Binder design against a nucleotidyltransferase domain-containing protein

The target is a nucleotidyltransferase domain-containing protein from the PVC group.

Target sequence: MSPRKRQNLLLEIKDRLDSVYGHRMKGLILYGSEARGNSRRDSDIDLLVLLDGKINYGRDLLRNISALYPISRRLGRRISAKPASDKEYSEVQCPLYQRIHQEGIRI

Starting binder sequence: MSERRKRLIHLLEEIKAAAKKIAEESKDDDKLEIAIFFLEEVIDAADMFDPKEFRKFFQILFKRAKDYKEIRDLIEEYLQ

The predicted pose of the binder on its target:
């Protein structure tokens, strides 16, 4: 996917999530193969959705998948949008968050 | 791979097979596709959650899939 198409897509996704979460929305980070520039045509788009306050992982994940489903269907690619506490992302060292800190692109 | 993750992958495969049959007979499968992707995402993250937290994800999935008897039955068998 071209850099311009990727930027437009990510802005569309961010706008949708901003609408869903309002001021709880603290950030959106692209990671994985798309961020590294080595994605395949059918690769998932990996996103970390940074939210204020404590998250309910299951409900917030389902909310993300449901909200982004029309975009994913139009694109023909799955959008993996993991919810995360903004505070925990900045303070907790786990393998996933460390990888995202290293390679992630904040939108 | 943990024994729990292996069991969950098997369950996912059974649910996908059931979903394929439903899609052949019905046109409204958005709810089911979302539920399957949710399940794939939580299985991928299974080692991050203790079993009690992980069971709550299946309760969410069950509510989403309650109208699909074969899938509901598979989830109920797992939750026992």
């Amino acid at each position: 996917m071209s850099p311009r198409k990727r930027q437009n897509l990510l802005l569309e996704i961010k706008d949708r999530l901003d609408s869903v979460y309002g001021h709880r929305m603290k950030g959106l980070i692209l990671y994985g193969s798309e961020a590294r520039g080595n994605s395949r045509r059918d690769s998932d788009i990996d996103l970390l959705v940074l939210l204020d306050g404590k998250i309910n992982y299951g409900r917030d994940l389902l909310r993300n998948i449901s909200a982004l489903y029309p975009i994913s269907r139009r694109l023909g690619r799955r959008i993996s949008a993991k919810p995360a506490s903004d505070k925990e992302y900045s303070e907790v060292q786990c393998p996933l968050y460390q990888r995202i800190h290293q390679e992630g692109i904040r939108i | 791979m943990s024994e729990r993750r292996k069991r969950l992958i098997h369950l996912l495969e059974e649910i996908k097979a059931a979903a394929k049959k439903i899609a052949e007979e019905s046109k409204d499968d958005d709810k089911l596709e979302i539920a399957i992707f949710f399940l794939e995402e939580v299985i991928d993250a299974a080692d991050m959650f203790d079993p009690k937290e992980f069971r709550k994800f299946f309760q969410i999935l069950f509510k989403r899939a309650k109208d699909y008897k074969e899938i509901r039955d598979l989830i109920e068998e797992y939750l026992q």

All structures and binding effects described here are inferred by computation, and none has been measured.

The first step makes the edit Glu40Asp, and predicted affinity rises. Position 40 lies in the binder's second helix, where either acid forms a salt bridge with Arg78 in a target loop. Aspartate holds its charge on a shorter side chain, but the pairing is the same, so the contacts do not explain the gain. This variant becomes the parent sequence, the one on which further edits are made and judged.

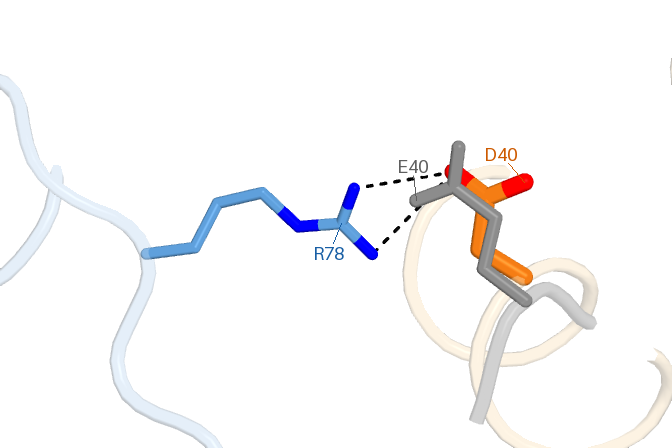
Glu40Asp beside target Arg78, with the old side chain in gray, the new one in orange and target residues in blue. In every panel, a dashed line is a polar contact in that particular model; the discussion ignores those that don't recur across predictions.

The next step combines Glu33Lys, Ile34Ala, Phe37Met and Phe38Val, and by the model the binder is far less likely to bind. In the parent sequence, these second-helix residues cover a largely nonpolar stretch of the target. Glu33 meets Tyr69, Ile34 meets Ile65 and Tyr69, Phe37 spans Ile65, Arg78, Ile79 and Ser80, and Phe38 rests against Gly58, Leu61, Leu62 and Ile65. The variant cannot be placed reliably. Lost nonpolar bulk is a plausible cause, though the charge reversal may contribute. The edits are dropped.

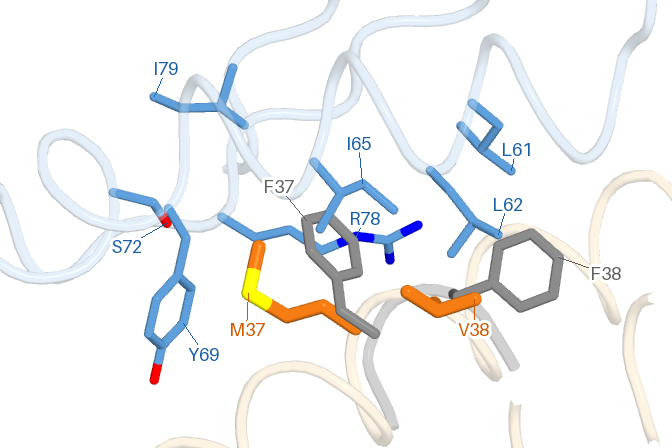
Phe37Met and Phe38Val near target Leu61, Leu62, Ile65, Tyr69 and Arg78.

With Asp40Pro, predicted affinity falls sharply, and the model finds no dependable binding arrangement. Proline cannot pair with target Arg78, and it lacks the backbone hydrogen needed for helical hydrogen bonding. It may therefore both remove a salt bridge and distort the binder's main contact helix. Asp40 stays.

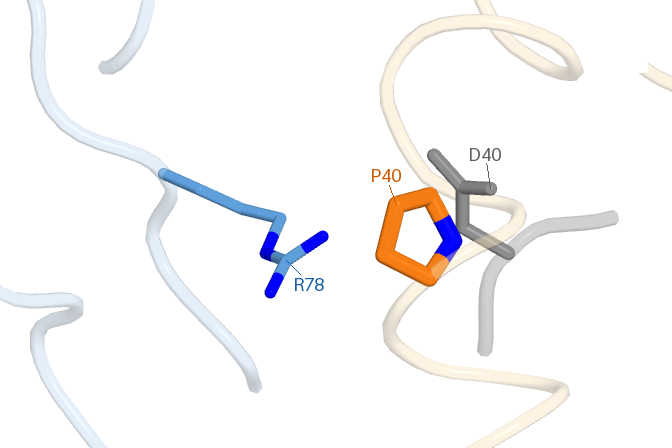
Asp40Pro beside target Arg78.

Ile34Met leaves predicted affinity about the same. The flexible methionine keeps isoleucine's contacts with target Ile65 and Tyr69 and also reaches Ser66. This helical surface appears to accept either nonpolar side chain, and the parent sequence keeps isoleucine.

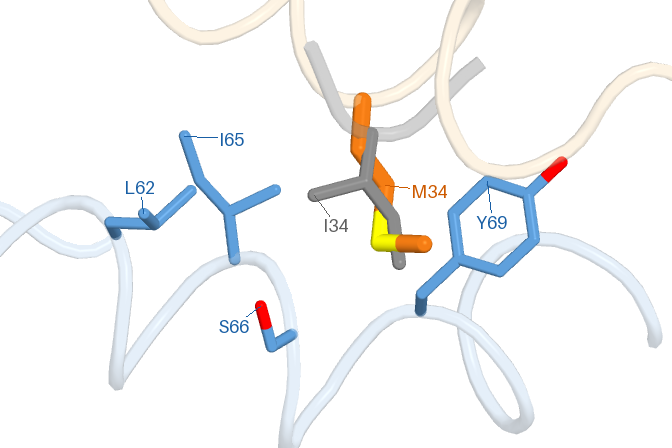
Ile34Met among target Leu62, Ile65, Ser66 and Tyr69.

Val42Tyr and Lys63Ile together make binding much less likely, by the model. Binder Val42 only grazes target Leu61, whereas tyrosine lies against Tyr57, Gly58 and Leu61. Position 63, in the third helix, makes no lasting contact in either form. Elsewhere, binder Glu41 gains target Ile65 and binder Ala45 gains Tyr57, but binder Ile34 loses Ile65 and binder Ile60 loses Gly58. The large ring may shift the helices out of their earlier fit, although its effect is not separated from that of Lys63Ile. Neither edit is kept.

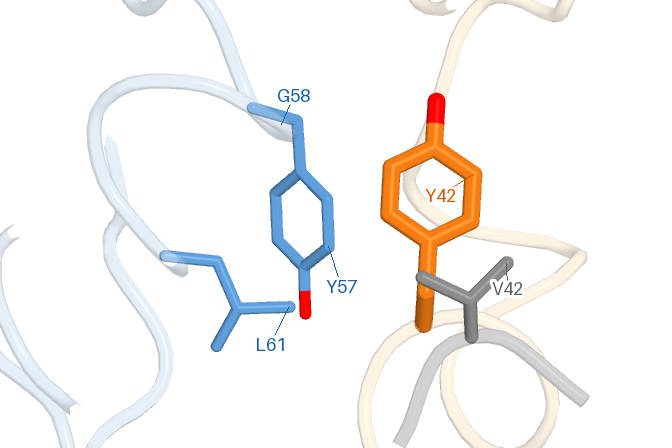
Val42Tyr near target Tyr57, Gly58 and Leu61.

A step joining Ile34Tyr, Glu41Asp, Phe49Leu and Ile60Gln brings a large fall in predicted affinity and leaves the binder's placement uncertain. In the parent sequence, Glu41 touches target Leu61 and reaches a target strand, hydrogen bonding to Ser80 and forming a salt bridge with Lys82. Aspartate may be too short for this. The other edits alter the binder's nonpolar contacts, those of Ile34 with Ile65 and Tyr69, loop residue Phe49 with Tyr57, and Ile60 with Gly58. Any of them could contribute, and all are discarded.

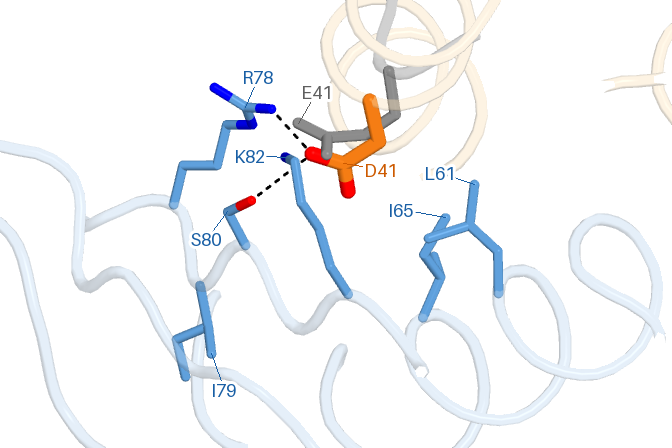
Glu41Asp near target Leu61, Ser80 and Lys82.

When Phe38Met is paired with Glu41Val, the model again rates binding as far less likely. Methionine retains target Leu62 and Ile65 but gives up Gly58 and Leu61. Valine touches Leu61 and Lys82, yet can form neither the hydrogen bond to Ser80 nor the salt bridge. Binder Asp28, Ile34 and Phe57 also lose contact with target Arg73, Ile65 and Gly58, respectively. Thinner packing and lost polar pairing probably both matter, and the parent sequence stands.

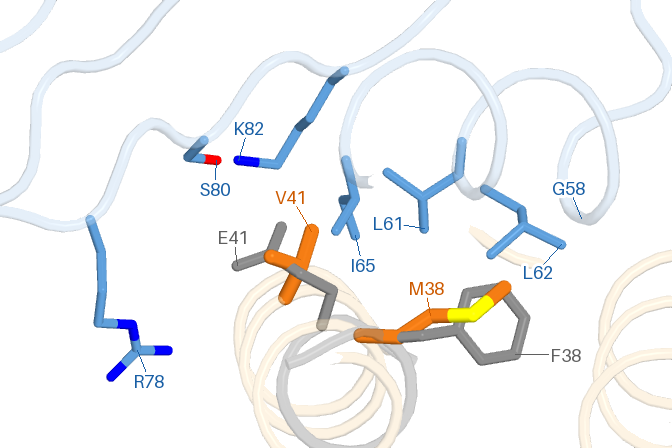
Phe38Met and Glu41Val with target Gly58, Leu61, Leu62, Ile65, Ser80 and Lys82.

Predicted affinity drops steeply with Asp30Glu, Ile34Met, Phe37Lys and Phe38Ser, and no convincing complex emerges. Binder Asp30 normally hydrogen bonds to target Tyr69 and pairs with Arg73, a geometry that a longer acid could disturb. Since Ile34Met is tolerated alone, suspicion falls more on the other edits. Serine leaves little to cover target Leu61, Leu62 and Ile65, while lysine brings a positive charge near Arg78. The set is not retained.

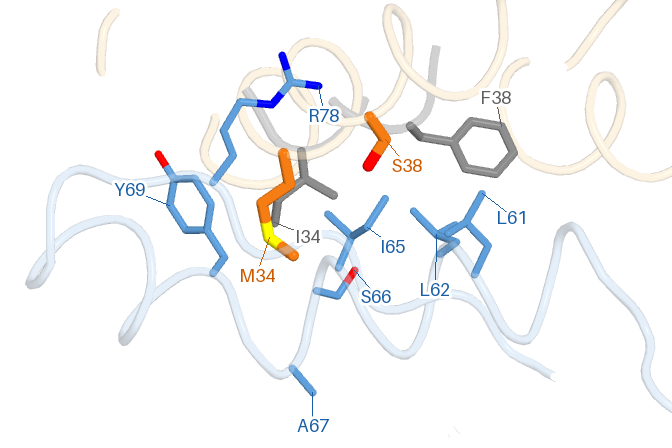
Phe38Ser and Ile34Met, with the variant laid onto the earlier design's pose, near target Leu61, Leu62, Ile65 and Tyr69.

Ile34Val with Phe38Met lowers predicted affinity greatly, although both edits preserve nonpolar character. Valine keeps only target Tyr69, and methionine only Ile65. Binder Asp30 leaves Tyr69, and binder Asp28 loses its bridge to Arg73. New salt bridges, from binder Glu41 to Arg78 and binder Asp44 to Lys82, do not make up the difference. The result suggests that size and shape matter along this target helix, beyond hydrophobicity alone. Both edits are set aside.

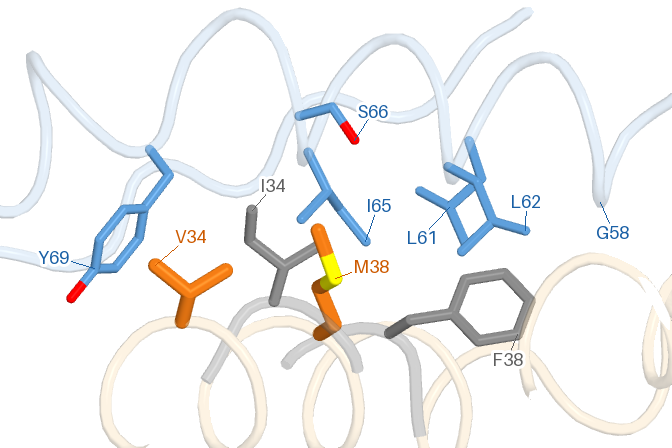
Phe38Met and Ile34Val along target Gly58, Leu61, Leu62, Ile65 and Tyr69.

The step comprising Asp30Ile, Glu33Ile, Phe38Leu and Glu41Met yields a binder that the model finds far less likely to bind and cannot position with confidence. Nonpolar side chains replace the acids that face target Tyr69, Arg73, Ser80 and Lys82, and the ring over Leu61 and Leu62 is removed. Added hydrophobicity is probably a poor substitute for charge pairing on this basic surface, though the edits are not tested apart. The parent sequence is unchanged.

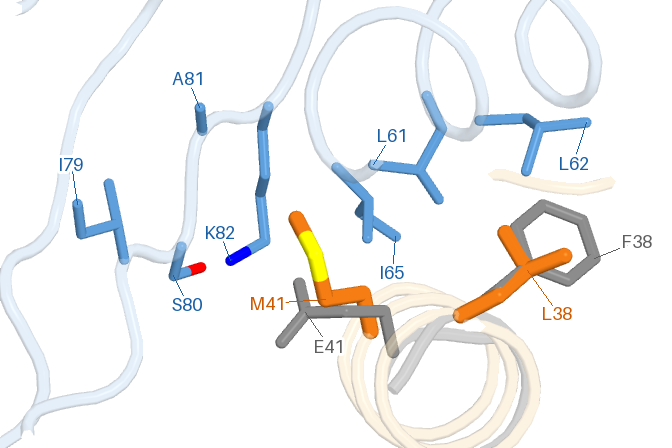
Glu41Met and Phe38Leu near target Leu61, Leu62, Ile65, Ser80 and Lys82.

Asp29Ser has no appreciable effect on predicted affinity. Neither side chain at this binder loop position engages the target consistently. Neighboring Asp28 loses its salt bridge to target Arg73, which suggests that this bridge is dispensable. The edit is not carried forward.

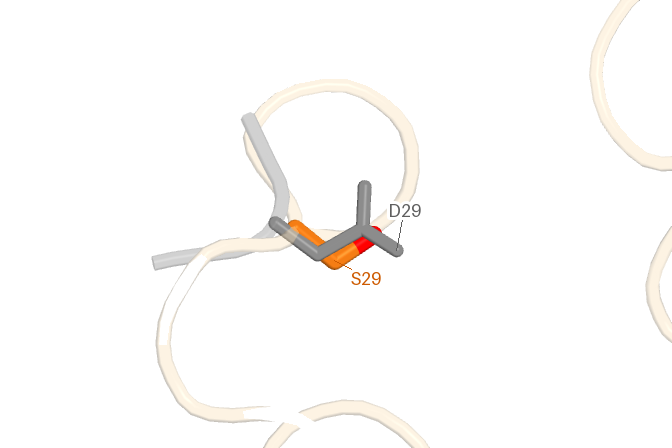
Asp29Ser, with no target residue close enough to be drawn.

Lys16Leu and Phe37Gln together make the binder more likely to bind, by the model. Position 16, in the first helix, stays clear of the target. Gln37 still lies against target Ile65 and Arg78, and exchanges the ring's packing against Ile79 and Ser80 for a hydrogen bond to the Ile79 backbone. Binder Glu41 also settles against Ser80. An amide suits the edge of a strand, where backbone groups are available as partners. This is a plausible source of the gain, but Leu16 could help by stabilizing the binder. Both edits enter the parent sequence.

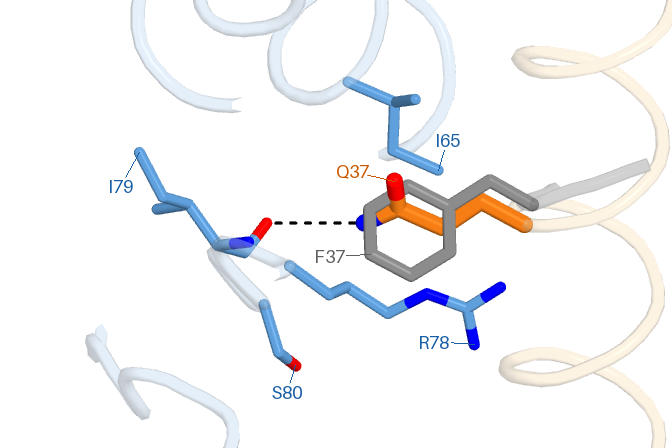
Phe37Gln with target Ile65, Arg78, Ile79 and Ser80.

The combination of Asp40Glu, Met48Gln, Lys56Asn and Asp73Lys raises predicted affinity. Binder Asn56, in the third helix, makes a new hydrogen bond to the target's own Asn56, a loop residue that the lysine did not engage. Glu40 keeps the salt bridge to target Arg78 without the close packing that aspartate shows in the parent sequence. Binder positions 48 and 73 make no persistent contact. The new hydrogen bond may account for the gain, and the return of glutamate need not be helpful in itself. The whole set is adopted.

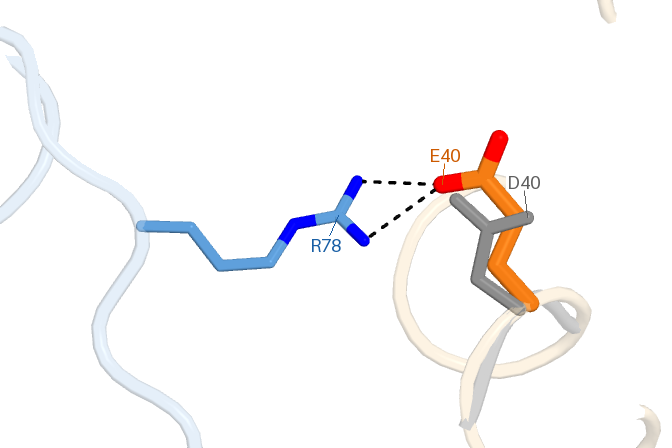
Asp40Glu beside target Arg78.

Predicted affinity holds level with Arg4Ala. This first-helix position has no regular target partner before or after the edit, so the lost charge seems to matter little. Arg4 remains.

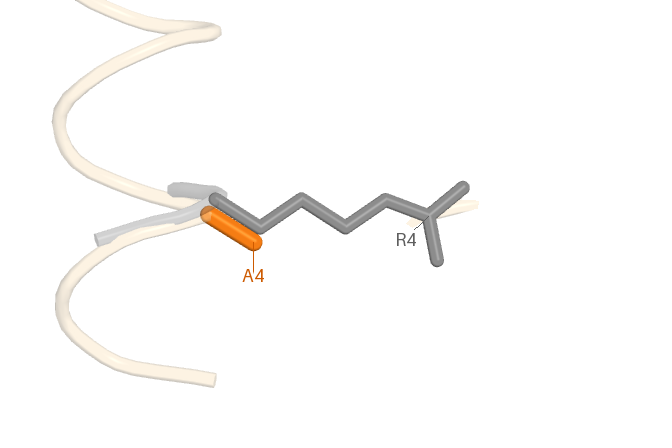
Arg4Ala, with no target residue near enough to be shown.

Asp29Ser, now made on the updated parent sequence, again leaves binding about as likely, by the model. The loop residue still forms no stable contact with the target, and aspartate is kept.

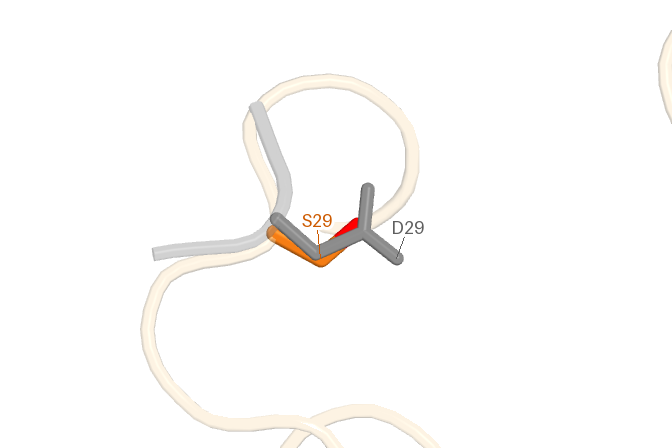
Asp29Ser, with no target residue within drawing range.

With Ile34Arg, Phe38Leu, Phe49Tyr and Asn56Lys, predicted affinity falls a long way. Arg34 touches target Ile65, Ser66 and Tyr69, as isoleucine does in the parent sequence, but brings charge to a mostly nonpolar site. Leu38 keeps Leu61, Leu62 and Ile65 while losing Gly58. Tyr49 still meets target Tyr57, and Lys56 merely brushes target Asn56, without the hydrogen bond. The third helix also seems to shift, as binder Phe57 leaves Tyr57 and binder Ile60 moves from Gly58 to Arg59. New contacts from binder Asp30 to Tyr69 and binder Ala45 to Tyr57 do not compensate. No single edit can be blamed, and none is kept.

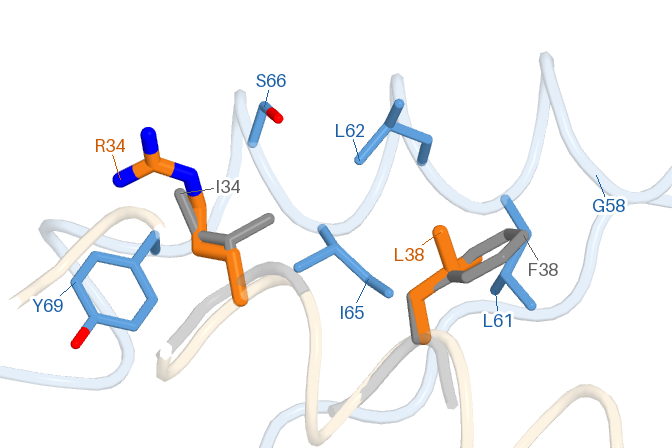
Phe38Leu and Ile34Arg against target Gly58, Leu61, Leu62, Ile65, Ser66 and Tyr69.

Ile9Val makes little difference to predicted affinity. It trims a first-helix side chain that has no sustained contact with the target in either form, and the parent sequence retains Ile9.

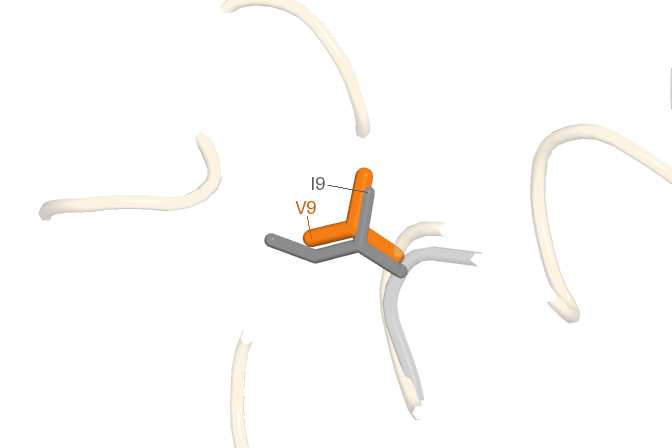
Ile9Val, with no target residue close enough to appear.

After Glu13Lys and Glu33Asp, the modelled likelihood of binding is essentially unchanged. Binder position 13 does not engage the target. Asp33 keeps glutamate's contact with target Tyr69 and adds a hydrogen bond to it, as does binder Asp30. Such bonds may gain little if they simply replace bonds to water. The edits are not adopted.

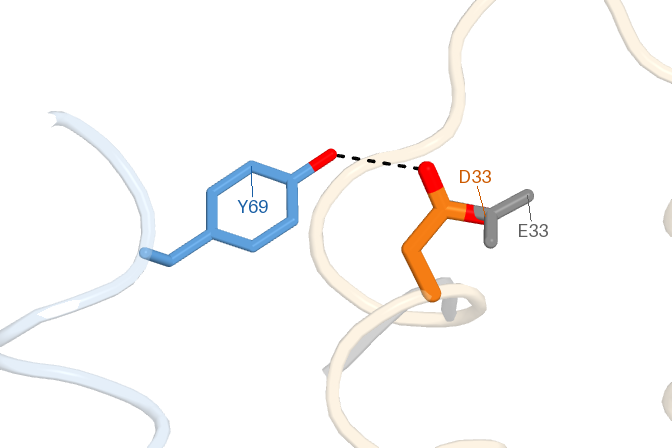
Glu33Asp beside target Tyr69.

The best design overall is the parent sequence that emerged from the step containing Lys56Asn. It differs from the start by Lys16Leu, Phe37Gln, Met48Gln, Lys56Asn and Asp73Lys, with position 40 back at glutamate. Its predicted affinity is far higher than that of the starting binder, and its interface is modelled with confidence.

Final binder sequence: MSERRKRLIHLLEEILAAAKKIAEESKDDDKLEIAIQFLEEVIDAADQFDPKEFRNFFQILFKRAKDYKEIRKLIEEYLQ

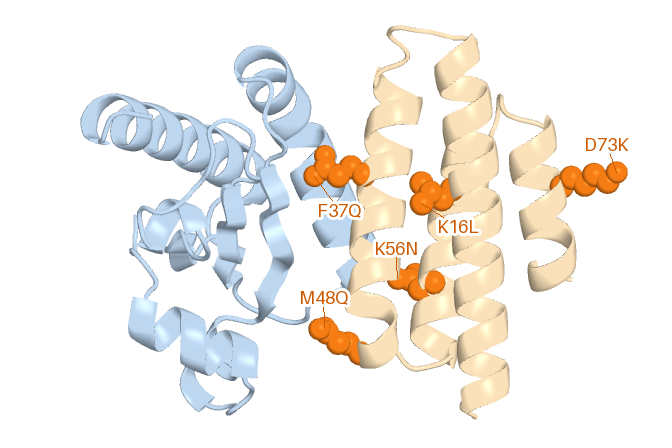
The whole final complex, with the target in pale blue, the binder in pale orange and side chains that differ from the start as orange spheres.

For this target, the predictions favor a well-fitted nonpolar center bordered by polar partners. Binder Phe38 covers target Gly58, Leu61, Leu62 and Ile65, and every variant replacing it fares much worse, though always alongside other edits. Position 34 suits isoleucine or methionine against target Ile65 and Tyr69. Binder Phe49, Phe57 and Ile60 extend the nonpolar cover over target Tyr57 and Gly58.

Around that center, the predictions favor acids facing the target's basic residues: binder Asp30 for Arg73, aspartate or glutamate at 40 for Arg78, and Glu41 for Lys82 and Ser80. Either acid serves at binder position 33, beside Tyr69. Amides at binder positions 37 and 56, each introduced with other edits, supply hydrogen bonds to the target's Ile79 backbone and Asn56. The predictions argue against proline at position 40 and, less directly, against shrinking or charging the nonpolar center, placing a large ring at 42, or trading the interface acids for nonpolar residues.